Scientist: The binder covers a mostly helical surface on a DUF507 domain-containing protein from an unclassified member of candidate division Zixibacteria.

The target is MQRFVNYFDYLEEEIKLKKLQRIADVLCFLIVRKKLSIPEAEEKIQEARREAQEIVPDQMETFDLIYTNRFRRLIDQYLKRPPSPK

The starting design, a 91-residue minibinder, is MSKEKKKRRLTFLAKMLINASGDFPEMYRKFIEKLAEKDPEMKEKADKFLKAIDNGDVKPKDISKGIVEAVEFMVKRGNEKVIKEVIKELA

This is the structural model for those sequences.
Amino acid sequence: MQRFVNYFDYLEEEIKLKKLQRIADVLCFLIVRKKLSIPEAEEKIQEARREAQEIVPDQMETFDLIYTNRFRRLIDQYLKRPPSPK
Amino acid sequence: MSKEKKKRRLTFLAKMLINASGDFPEMYRKFIEKLAEKDPEMKEKADKFLKAIDNGDVKPKDISKGIVEAVEFMVKRGNEKVIKEVIKELA
């Protein structure tokens, strides 16, 4: 009994991790490829955080540390900085 | 909170850190190195797994196993706080 519960818990956690990674990959792609204005990117960050809240409500501090901060750094790098000359 | 629940929670956080990276073997190595700064026994515990990574004998799913073993080792030694600190440093 205990072994079967641990296996299903393992699968559930892997599914959650993949959902979070997929959400983040899409947003990172949109920022890096300059597909979003800064206000649009900020709105997408809040949307990603709402989705993460449903997936990992008790791990939001860690989600913000790892993913939200990355999104903000990407905004600074790709959307707030002017292109180099030419 | 039981040690098993602490292990599961910390394992999930470490997996989140490594999954966010673009290089699972390299982030795993950094994770082990940072843990070892606080608990030198961690390096010896992980030595065979790190060598298997270098030899190409480890598939991506096996990185998850290495994370579980490292977290379990540190939790058994009372180093739960170290795991959290290392995740913050590498994030």

What is that surface like?

Colleague: One target helix offers acidic Asp9, Glu13 and Glu14 near Leu17. Another brings Thr62, Leu65, Ile66, Tyr67 and Arg70, with Val56 and Gln59 in a loop before it. The binder lays its first helix across them, and its tail reaches Leu65 and Ile66. Every structure and outcome here comes from computational prediction, with no binding measured.

Scientist: Might the first trial's binder replacements, Arg9Glu, Met74Leu and Lys88Ala, make it a weaker binder?

Colleague: Not weaker; it is predicted to be stronger, and becomes the running best. The contacts hardly explain why. Arg9 grazes target Asp58 and Gln59, Glu9 grazes only Gln59, and position 74 has no lasting contact either way. Ala88 loosens the touch on target Leu65. Elsewhere, binder Ile87 meets target Ile66, while binder Phe12 leaves target Gln59. No single replacement can take the credit.

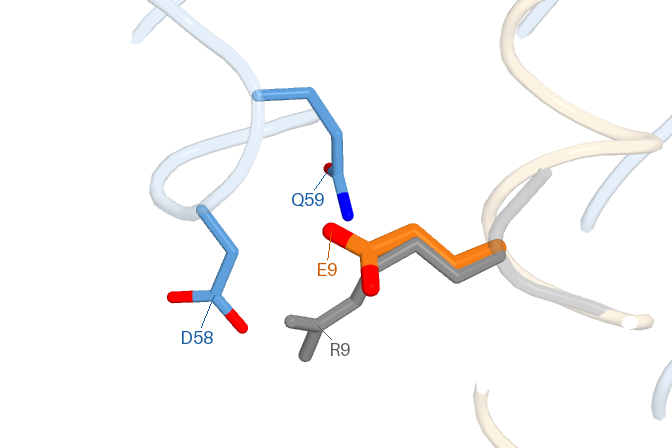
Arg9Glu beside target Asp58 and Gln59, with the old side chain gray, the new one orange and target residues blue. The close-ups each come from a single predicted structure, whose polar contacts are dashed; a bond that most other predictions lack is treated as absent in the text.

Scientist: Any binding penalty from Ser64Pro?

Colleague: None predicted, and no bonus either, so the running best keeps Ser64. Neither side chain at this spot in the binder's fourth helix holds a steady contact with the target, which may be why it matters little.

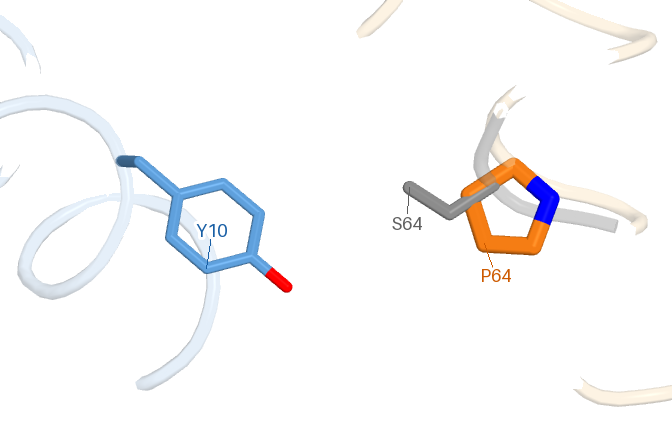
Ser64Pro, shown with target Tyr10.

Scientist: Does Leu13Gln leave the affinity intact?

Colleague: Predicted affinity actually increases, and this becomes the running best. Leu13, in the first helix, rests against target Gln59 and Thr62. Glutamine keeps the Thr62 contact and hydrogen-bonds to Gln59, so an amide seems to suit these polar neighbours. Binder Phe12 also regains target Gln59, and binder Met16 reaches target Phe63.

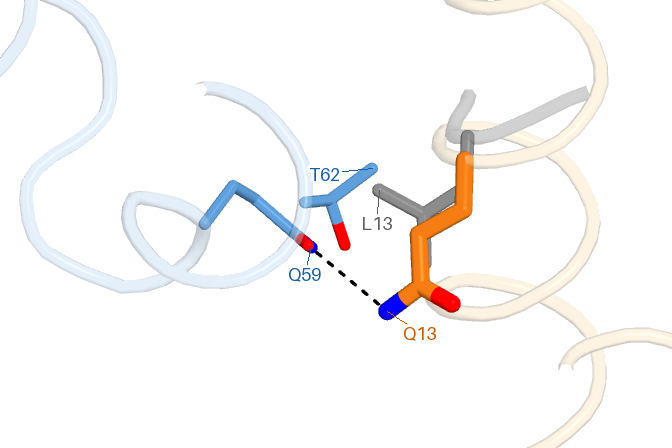
Leu13Gln with target Gln59 and Thr62.

Scientist: Is the Gln13Arg variant a stronger binder?

Colleague: No, it's predicted to be weaker, so Gln13 stays. Arginine still touches target Thr62 but loses the hydrogen bond to Gln59, and binder Ile87 slips off target Ile66. Being polar is apparently not enough; the length and shape of the side chain probably count too.

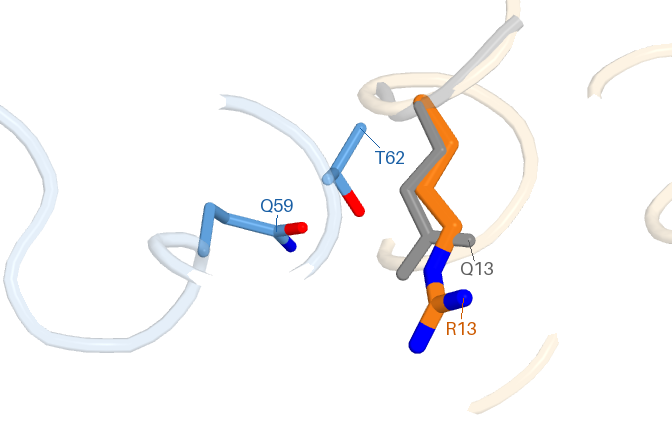
Gln13Arg with target Gln59 and Thr62.

Scientist: Is complex formation favoured or disfavoured by Phe12Ala, Gln13Gly and Met16Arg together?

Colleague: Strongly disfavoured in the prediction, with no reliable placement of the binder. In the running best, Phe12 lies against target Glu13, Lys16, Leu17, Val56 and Gln59, while Met16 nestles among target Leu17, Leu20, Thr62, Phe63, Ile66 and Tyr67. This trial removes the ring and Gln13's amide and brings charge to a largely nonpolar pocket. Any of those could hurt.

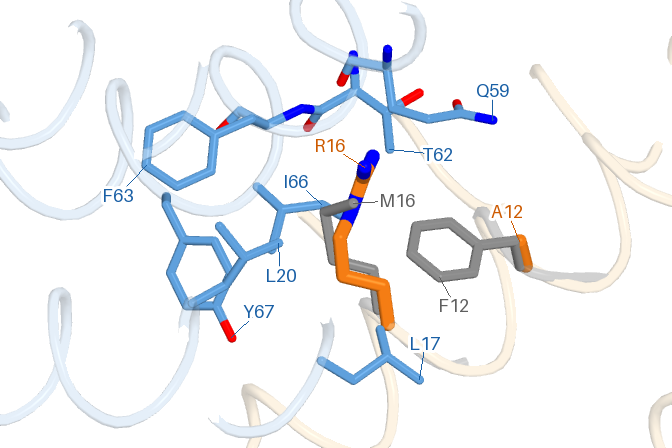
Met16Arg and Phe12Ala laid onto the earlier design's pose, with target Leu17, Leu20, Gln59, Thr62, Phe63, Ile66 and Tyr67.

Scientist: Do Phe12Val, Met16Ile and Ala91His weaken or strengthen the association?

Colleague: They are predicted to weaken it greatly. Val12 retains only target Gln59, Ile16 only target Thr62 and Tyr67, and binder Gln13 loses its hydrogen bond. At the tail, His91 keeps alanine's contacts with target Leu65 and Ile66 and adds a hydrogen bond to the Leu65 backbone. Valine and isoleucine are hydrophobic, but they branch close to the backbone and probably lack the reach of the originals.

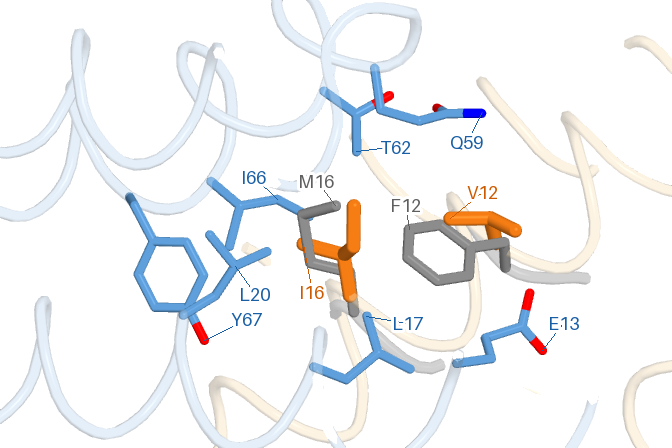
Met16Ile and Phe12Val with target Glu13, Leu17, Leu20, Gln59, Thr62, Ile66 and Tyr67.

Scientist: I wonder whether Phe12Asn, Met16Asn and Asn19Leu make a weaker binder.

Colleague: Yes, a far weaker one by prediction, with no dependable bound arrangement. Short amides replace the side chains that cover target Leu17 and its neighbours, a plausible cause. Binder Asn19 has a backbone hydrogen bond with target Gln21, but what leucine does there can't be read from this trial.

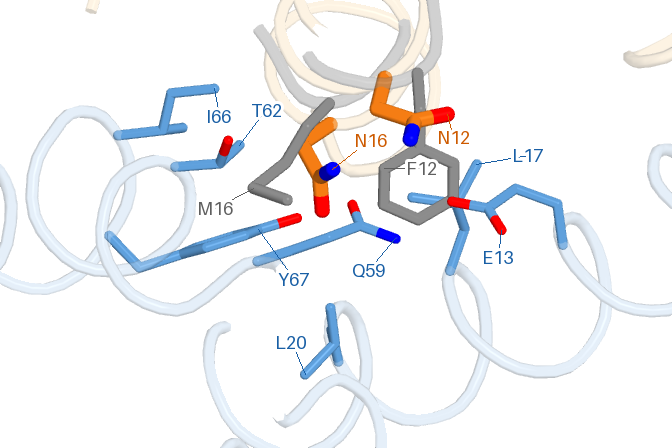
Met16Asn and Phe12Asn with target Glu13, Leu17, Leu20, Gln59, Thr62, Ile66 and Tyr67.

Scientist: Any penalty from Lys15Arg, Asn19Tyr and Ala88Lys?

Colleague: None; the prediction is a bonus, and all three enter the running best. Arg15 keeps lysine's salt bridge with target Glu14 and its Leu17 contact, adding a bridge to Glu13 and contact with Tyr10. Tyr19 retains the backbone bond with target Gln21, lies against Glu14 and Leu17, and hydrogen-bonds to Glu14. The restored Lys88 touches target Leu65, as alanine does, and binder Ser64 now meets target Tyr10. Arginine's broad charged tip and tyrosine's ring and hydroxyl plausibly suit this mix of acidic and nonpolar groups, though their shares can't be separated.

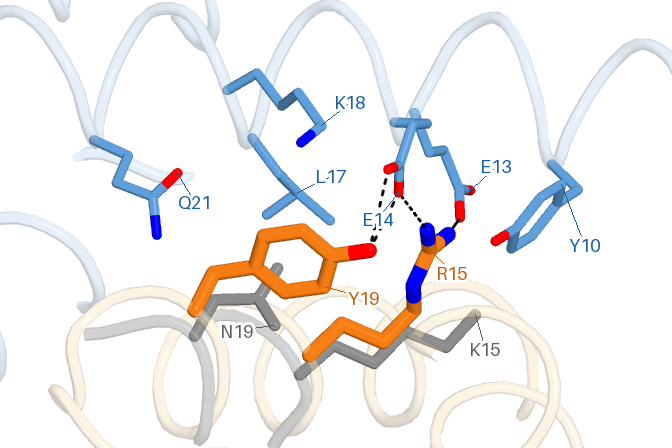
Asn19Tyr and Lys15Arg with target Tyr10, Glu13, Glu14, Leu17, Lys18 and Gln21.

Scientist: Do Arg8Phe, Tyr19Thr and Ala20Leu leave affinity intact?

Colleague: No, predicted affinity drops sharply, and none is kept. Phe8 spreads over target Val5, Asp9, Tyr10 and Glu13 but gives up arginine's salt bridges with Asp9 and Glu13. Thr19 touches only target Gln21. Binder Leu20 keeps the backbone bond with target Arg70 but trades Tyr67 for the target's Leu20, Gln21 and Phe63. Binder Met16 meanwhile loses target Ile66 and Tyr67, so the extra bulk may be displacing the helix.

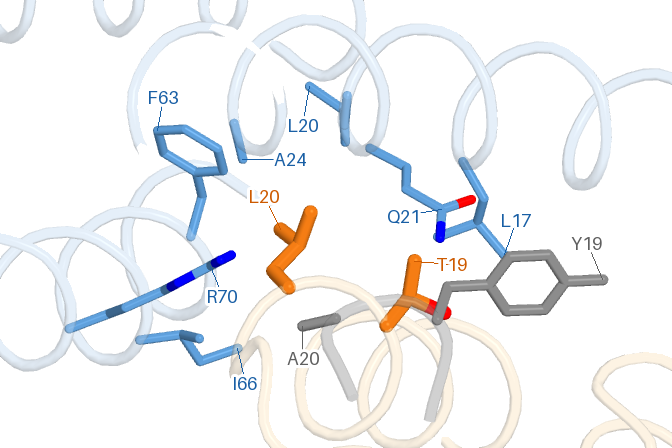
Ala20Leu and Tyr19Thr with target Leu17, Leu20, Gln21, Ala24, Phe63, Ile66 and Arg70.

Scientist: Is the Pro60Asn variant a stronger binder?

Colleague: No, it's expected to bind about as well, and Pro60 stays. Both residues merely brush target Tyr10 from the binder's fourth helix, so there seems little to gain or lose.

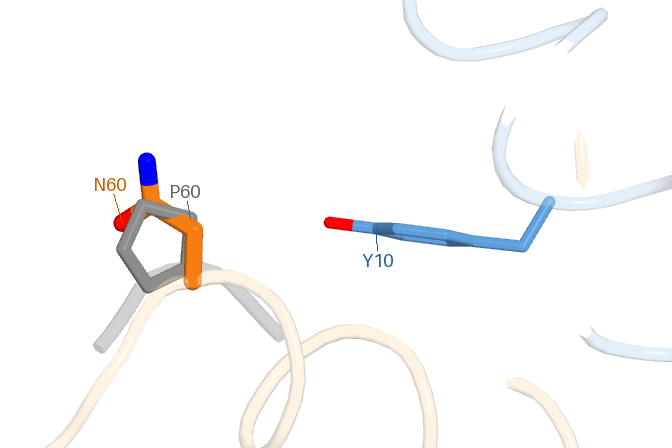
Pro60Asn beside target Tyr10.

Scientist: Is complex formation favoured or disfavoured by Phe12Ser?

Colleague: Heavily disfavoured, the prediction says. Serine hydrogen-bonds to target Glu13 but abandons the ring's contacts with Lys16, Leu17, Val56 and Gln59. Binder Gln13 also loses its bond to Gln59. As this replacement comes alone, it shows that Phe12 matters in its own right, probably by filling the space between the target's helix and loop.

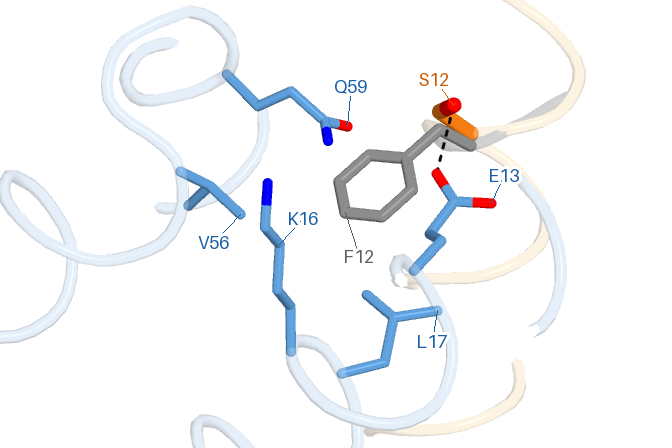
Phe12Ser with target Glu13, Lys16, Leu17, Val56 and Gln59.

Scientist: Does Ala20Arg weaken or strengthen the association?

Colleague: It weakens the modelled association, so Ala20 stays. Alanine sits against target Tyr67, with a backbone hydrogen bond to Arg70. Arginine loses that bond, though it lies along target Ile66, Tyr67 and Arg70 and bonds to the Ile66 backbone. Its positive charge comes close to target Arg70 and Arg73, so repulsion, perhaps with crowding, may outweigh the added contact.

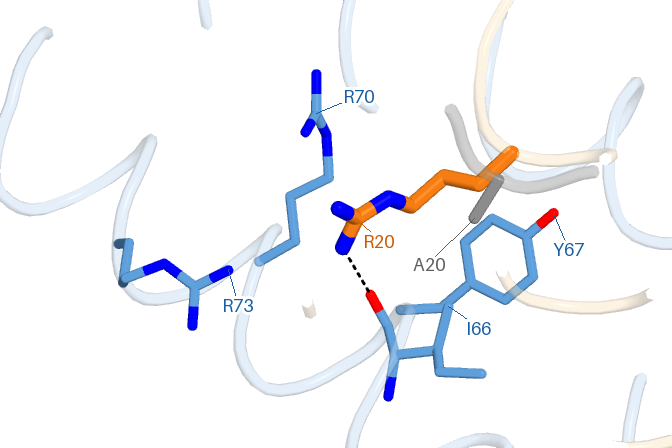
Ala20Arg with target Ile66, Tyr67, Arg70 and Arg73.

Scientist: Could you tell me whether Arg8Lys, Ala20Asp and Ser64Asn make it a weaker binder?

Colleague: Yes, much weaker in the prediction. That is despite Asp20 forming a salt bridge with target Arg70 and a hydrogen bond with Tyr67. Lys8 holds target Asp9 but loses Glu13, while Asn64 touches target Tyr10 as serine does. Binder Met16 loses target Leu20 and Phe63, and binder Tyr19 its bond to target Glu14. The new charge pair apparently can't offset those losses, though no one replacement can be blamed.

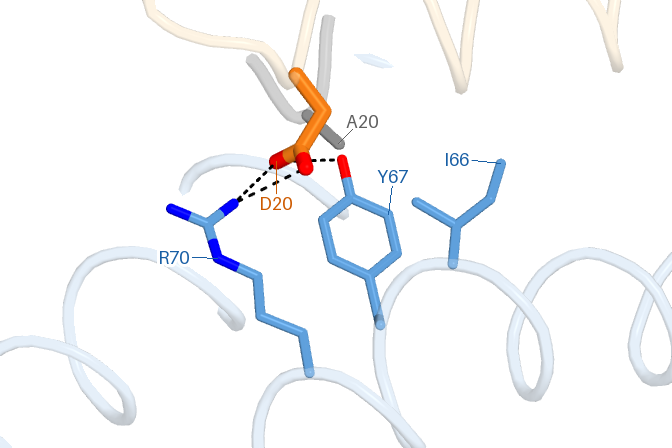
Ala20Asp with target Ile66, Tyr67 and Arg70.

Scientist: Any penalty from Phe12Asn, Ile87Met and Lys88Asp?

Colleague: Yes, a large predicted penalty. Asn12 touches only target Glu13. In the binder's last helix, Met87 and Asp88 just skim the surface where Ile87 and Lys88 rest against target Ile66 and Leu65. Binder Gln13 loses its bond to target Gln59, and binder Arg15 its bridge to target Glu13. Given the serine result, losing the ring could be enough, but the other replacements may contribute.

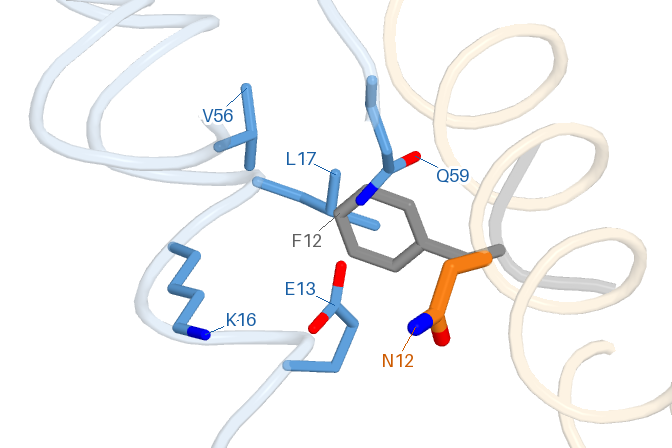
Phe12Asn with target Glu13, Lys16, Leu17, Val56 and Gln59.

Scientist: Does affinity stay intact with Arg8Tyr, Phe12Leu and Met16Arg?

Colleague: No, computed affinity falls steeply, and the binder finds no convincing position. Tyrosine can't make Arg8's salt bridges, leucine is smaller than Phe12, and arginine again brings charge to Met16's pocket. With no new contacts to read, those are only candidate causes.

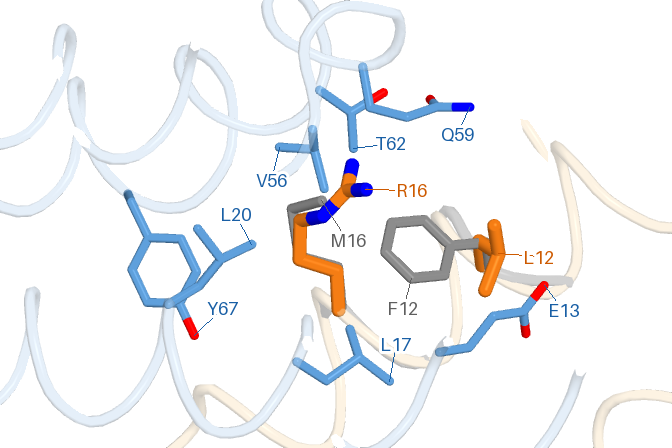
Met16Arg and Phe12Leu laid onto the earlier design's pose, with target Glu13, Leu17, Leu20, Val56, Gln59, Thr62 and Tyr67.

Scientist: Is the variant with Gln13Asn, Arg15Lys and Phe24Arg stronger?

Colleague: No, it's predicted to bind more weakly, so the running best stands. The shorter Asn13 hydrogen-bonds to target Thr62 instead of Gln59. Lys15 keeps the bridges to target Glu13 and Glu14 but loses Tyr10, as does binder Ser64. In the binder's second helix, Arg24 hydrogen-bonds to target Gln21, which phenylalanine only grazes. The lost Gln59 and Tyr10 contacts may matter more than the new bonds.

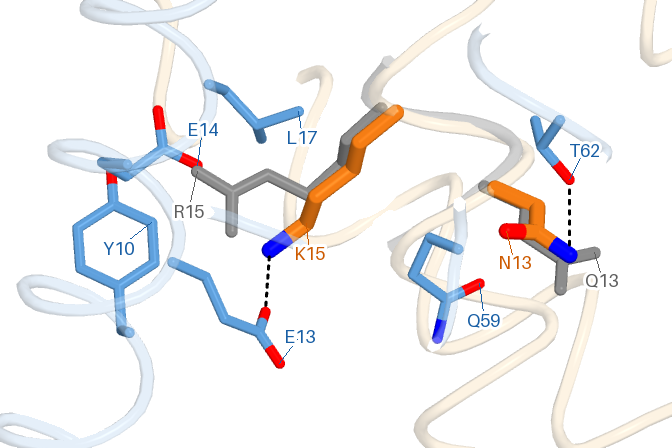
Arg15Lys and Gln13Asn with target Tyr10, Glu13, Glu14, Leu17, Gln59 and Thr62.

Scientist: Is complex formation favoured or disfavoured by Lys61Glu?

Colleague: Neither; it is essentially unaffected in the prediction, and Lys61 stays. Both side chains lean on target Tyr10 from the fourth helix, suggesting that charge matters little there. Binder Ser64 and Val68 gain contacts with target Phe4, and Val68 with Arg3, without evident benefit.

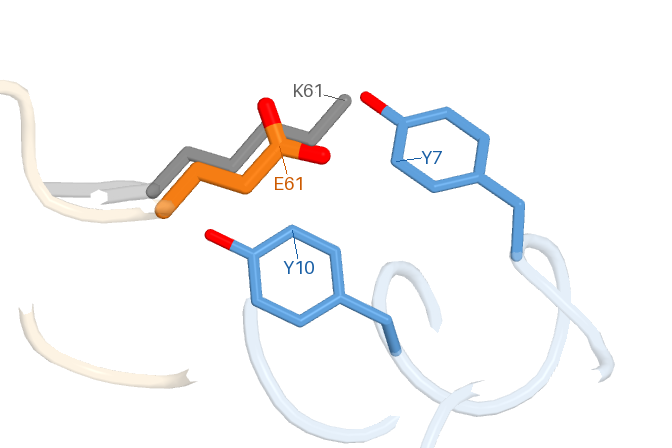
Lys61Glu with target Tyr7 and Tyr10.

Scientist: Do Phe12Lys, Met16Trp and Ser64Val weaken or strengthen the association?

Colleague: They are expected to weaken it severely. Lys12 scarcely reaches target Glu13 and Gln59. Trp16 covers much of methionine's pocket, losing target Ile66 but adding Val56 and a hydrogen bond to Gln59, while Val64 stays against target Tyr10. Binder Arg8 and Arg15 lose their bridges to target Asp9 and Glu13 respectively, and binder Gln13 its hydrogen bond. Tryptophan doesn't appear to compensate for the missing Phe12, though its effect alone is unknown.

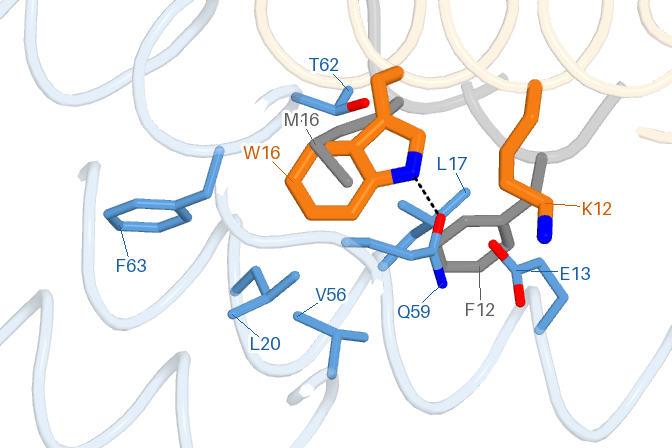
Met16Trp and Phe12Lys with target Glu13, Leu17, Leu20, Val56, Gln59, Thr62 and Phe63.

Scientist: I wonder whether Met16Lys makes it a weaker binder.

Colleague: Yes, far weaker by prediction, with no trustworthy bound structure. Lysine is long and flexible like methionine, but it would put a charge among target Leu17, Leu20, Phe63, Ile66 and Tyr67. Burying that charge is the likely cost, which also fits the variants with arginine there.

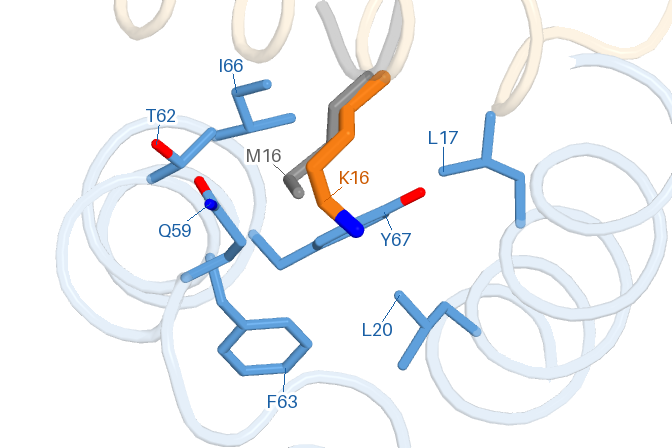
Met16Lys with target Leu17, Leu20, Gln59, Thr62, Phe63, Ile66 and Tyr67.

Scientist: Which design is best overall?

Colleague: The running best from the eighth trial, which is predicted to bind far better than the start, with a confidently modelled interface. It carries Arg9Glu, Leu13Gln, Lys15Arg, Asn19Tyr and Met74Leu, with position 88 back to lysine.

Its sequence is MSKEKKKRELTFQARMLIYASGDFPEMYRKFIEKLAEKDPEMKEKADKFLKAIDNGDVKPKDISKGIVEAVEFLVKRGNEKVIKEVIKELA

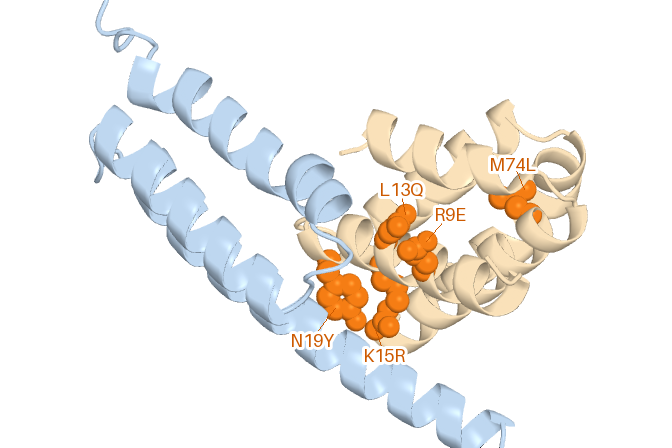
The whole final complex, with the target pale blue, the binder pale orange and side chains that differ from the start as orange spheres.

Scientist: So what does this target want from a binder?

Colleague: The predictions favour a helix anchored by an aromatic ring at 12, between target Leu17 and Val56, and a long, uncharged, flexible side chain at 16, in the pocket by target Phe63 and Tyr67. Phenylalanine and methionine fill those roles. Glutamine is favoured at 13, bonding to target Gln59, and small alanine at 20.

On evidence from combined replacements, they also favour arginines at 8 and 15 facing target Asp9, Glu13 and Glu14, and tyrosine at 19 over Glu14 and Leu17. Binder Ile87, Lys88 and Ala91 cover target Leu65 and Ile66, while binder positions 60, 61 and 64 tolerate the single replacements tried.

They argue against a small polar residue at 12, charge at 16, and positive charge at 20 beside target Arg70 and Arg73. They also disfavour trading the close fit of Phe12 and Met16 for a new hydrogen bond or salt bridge.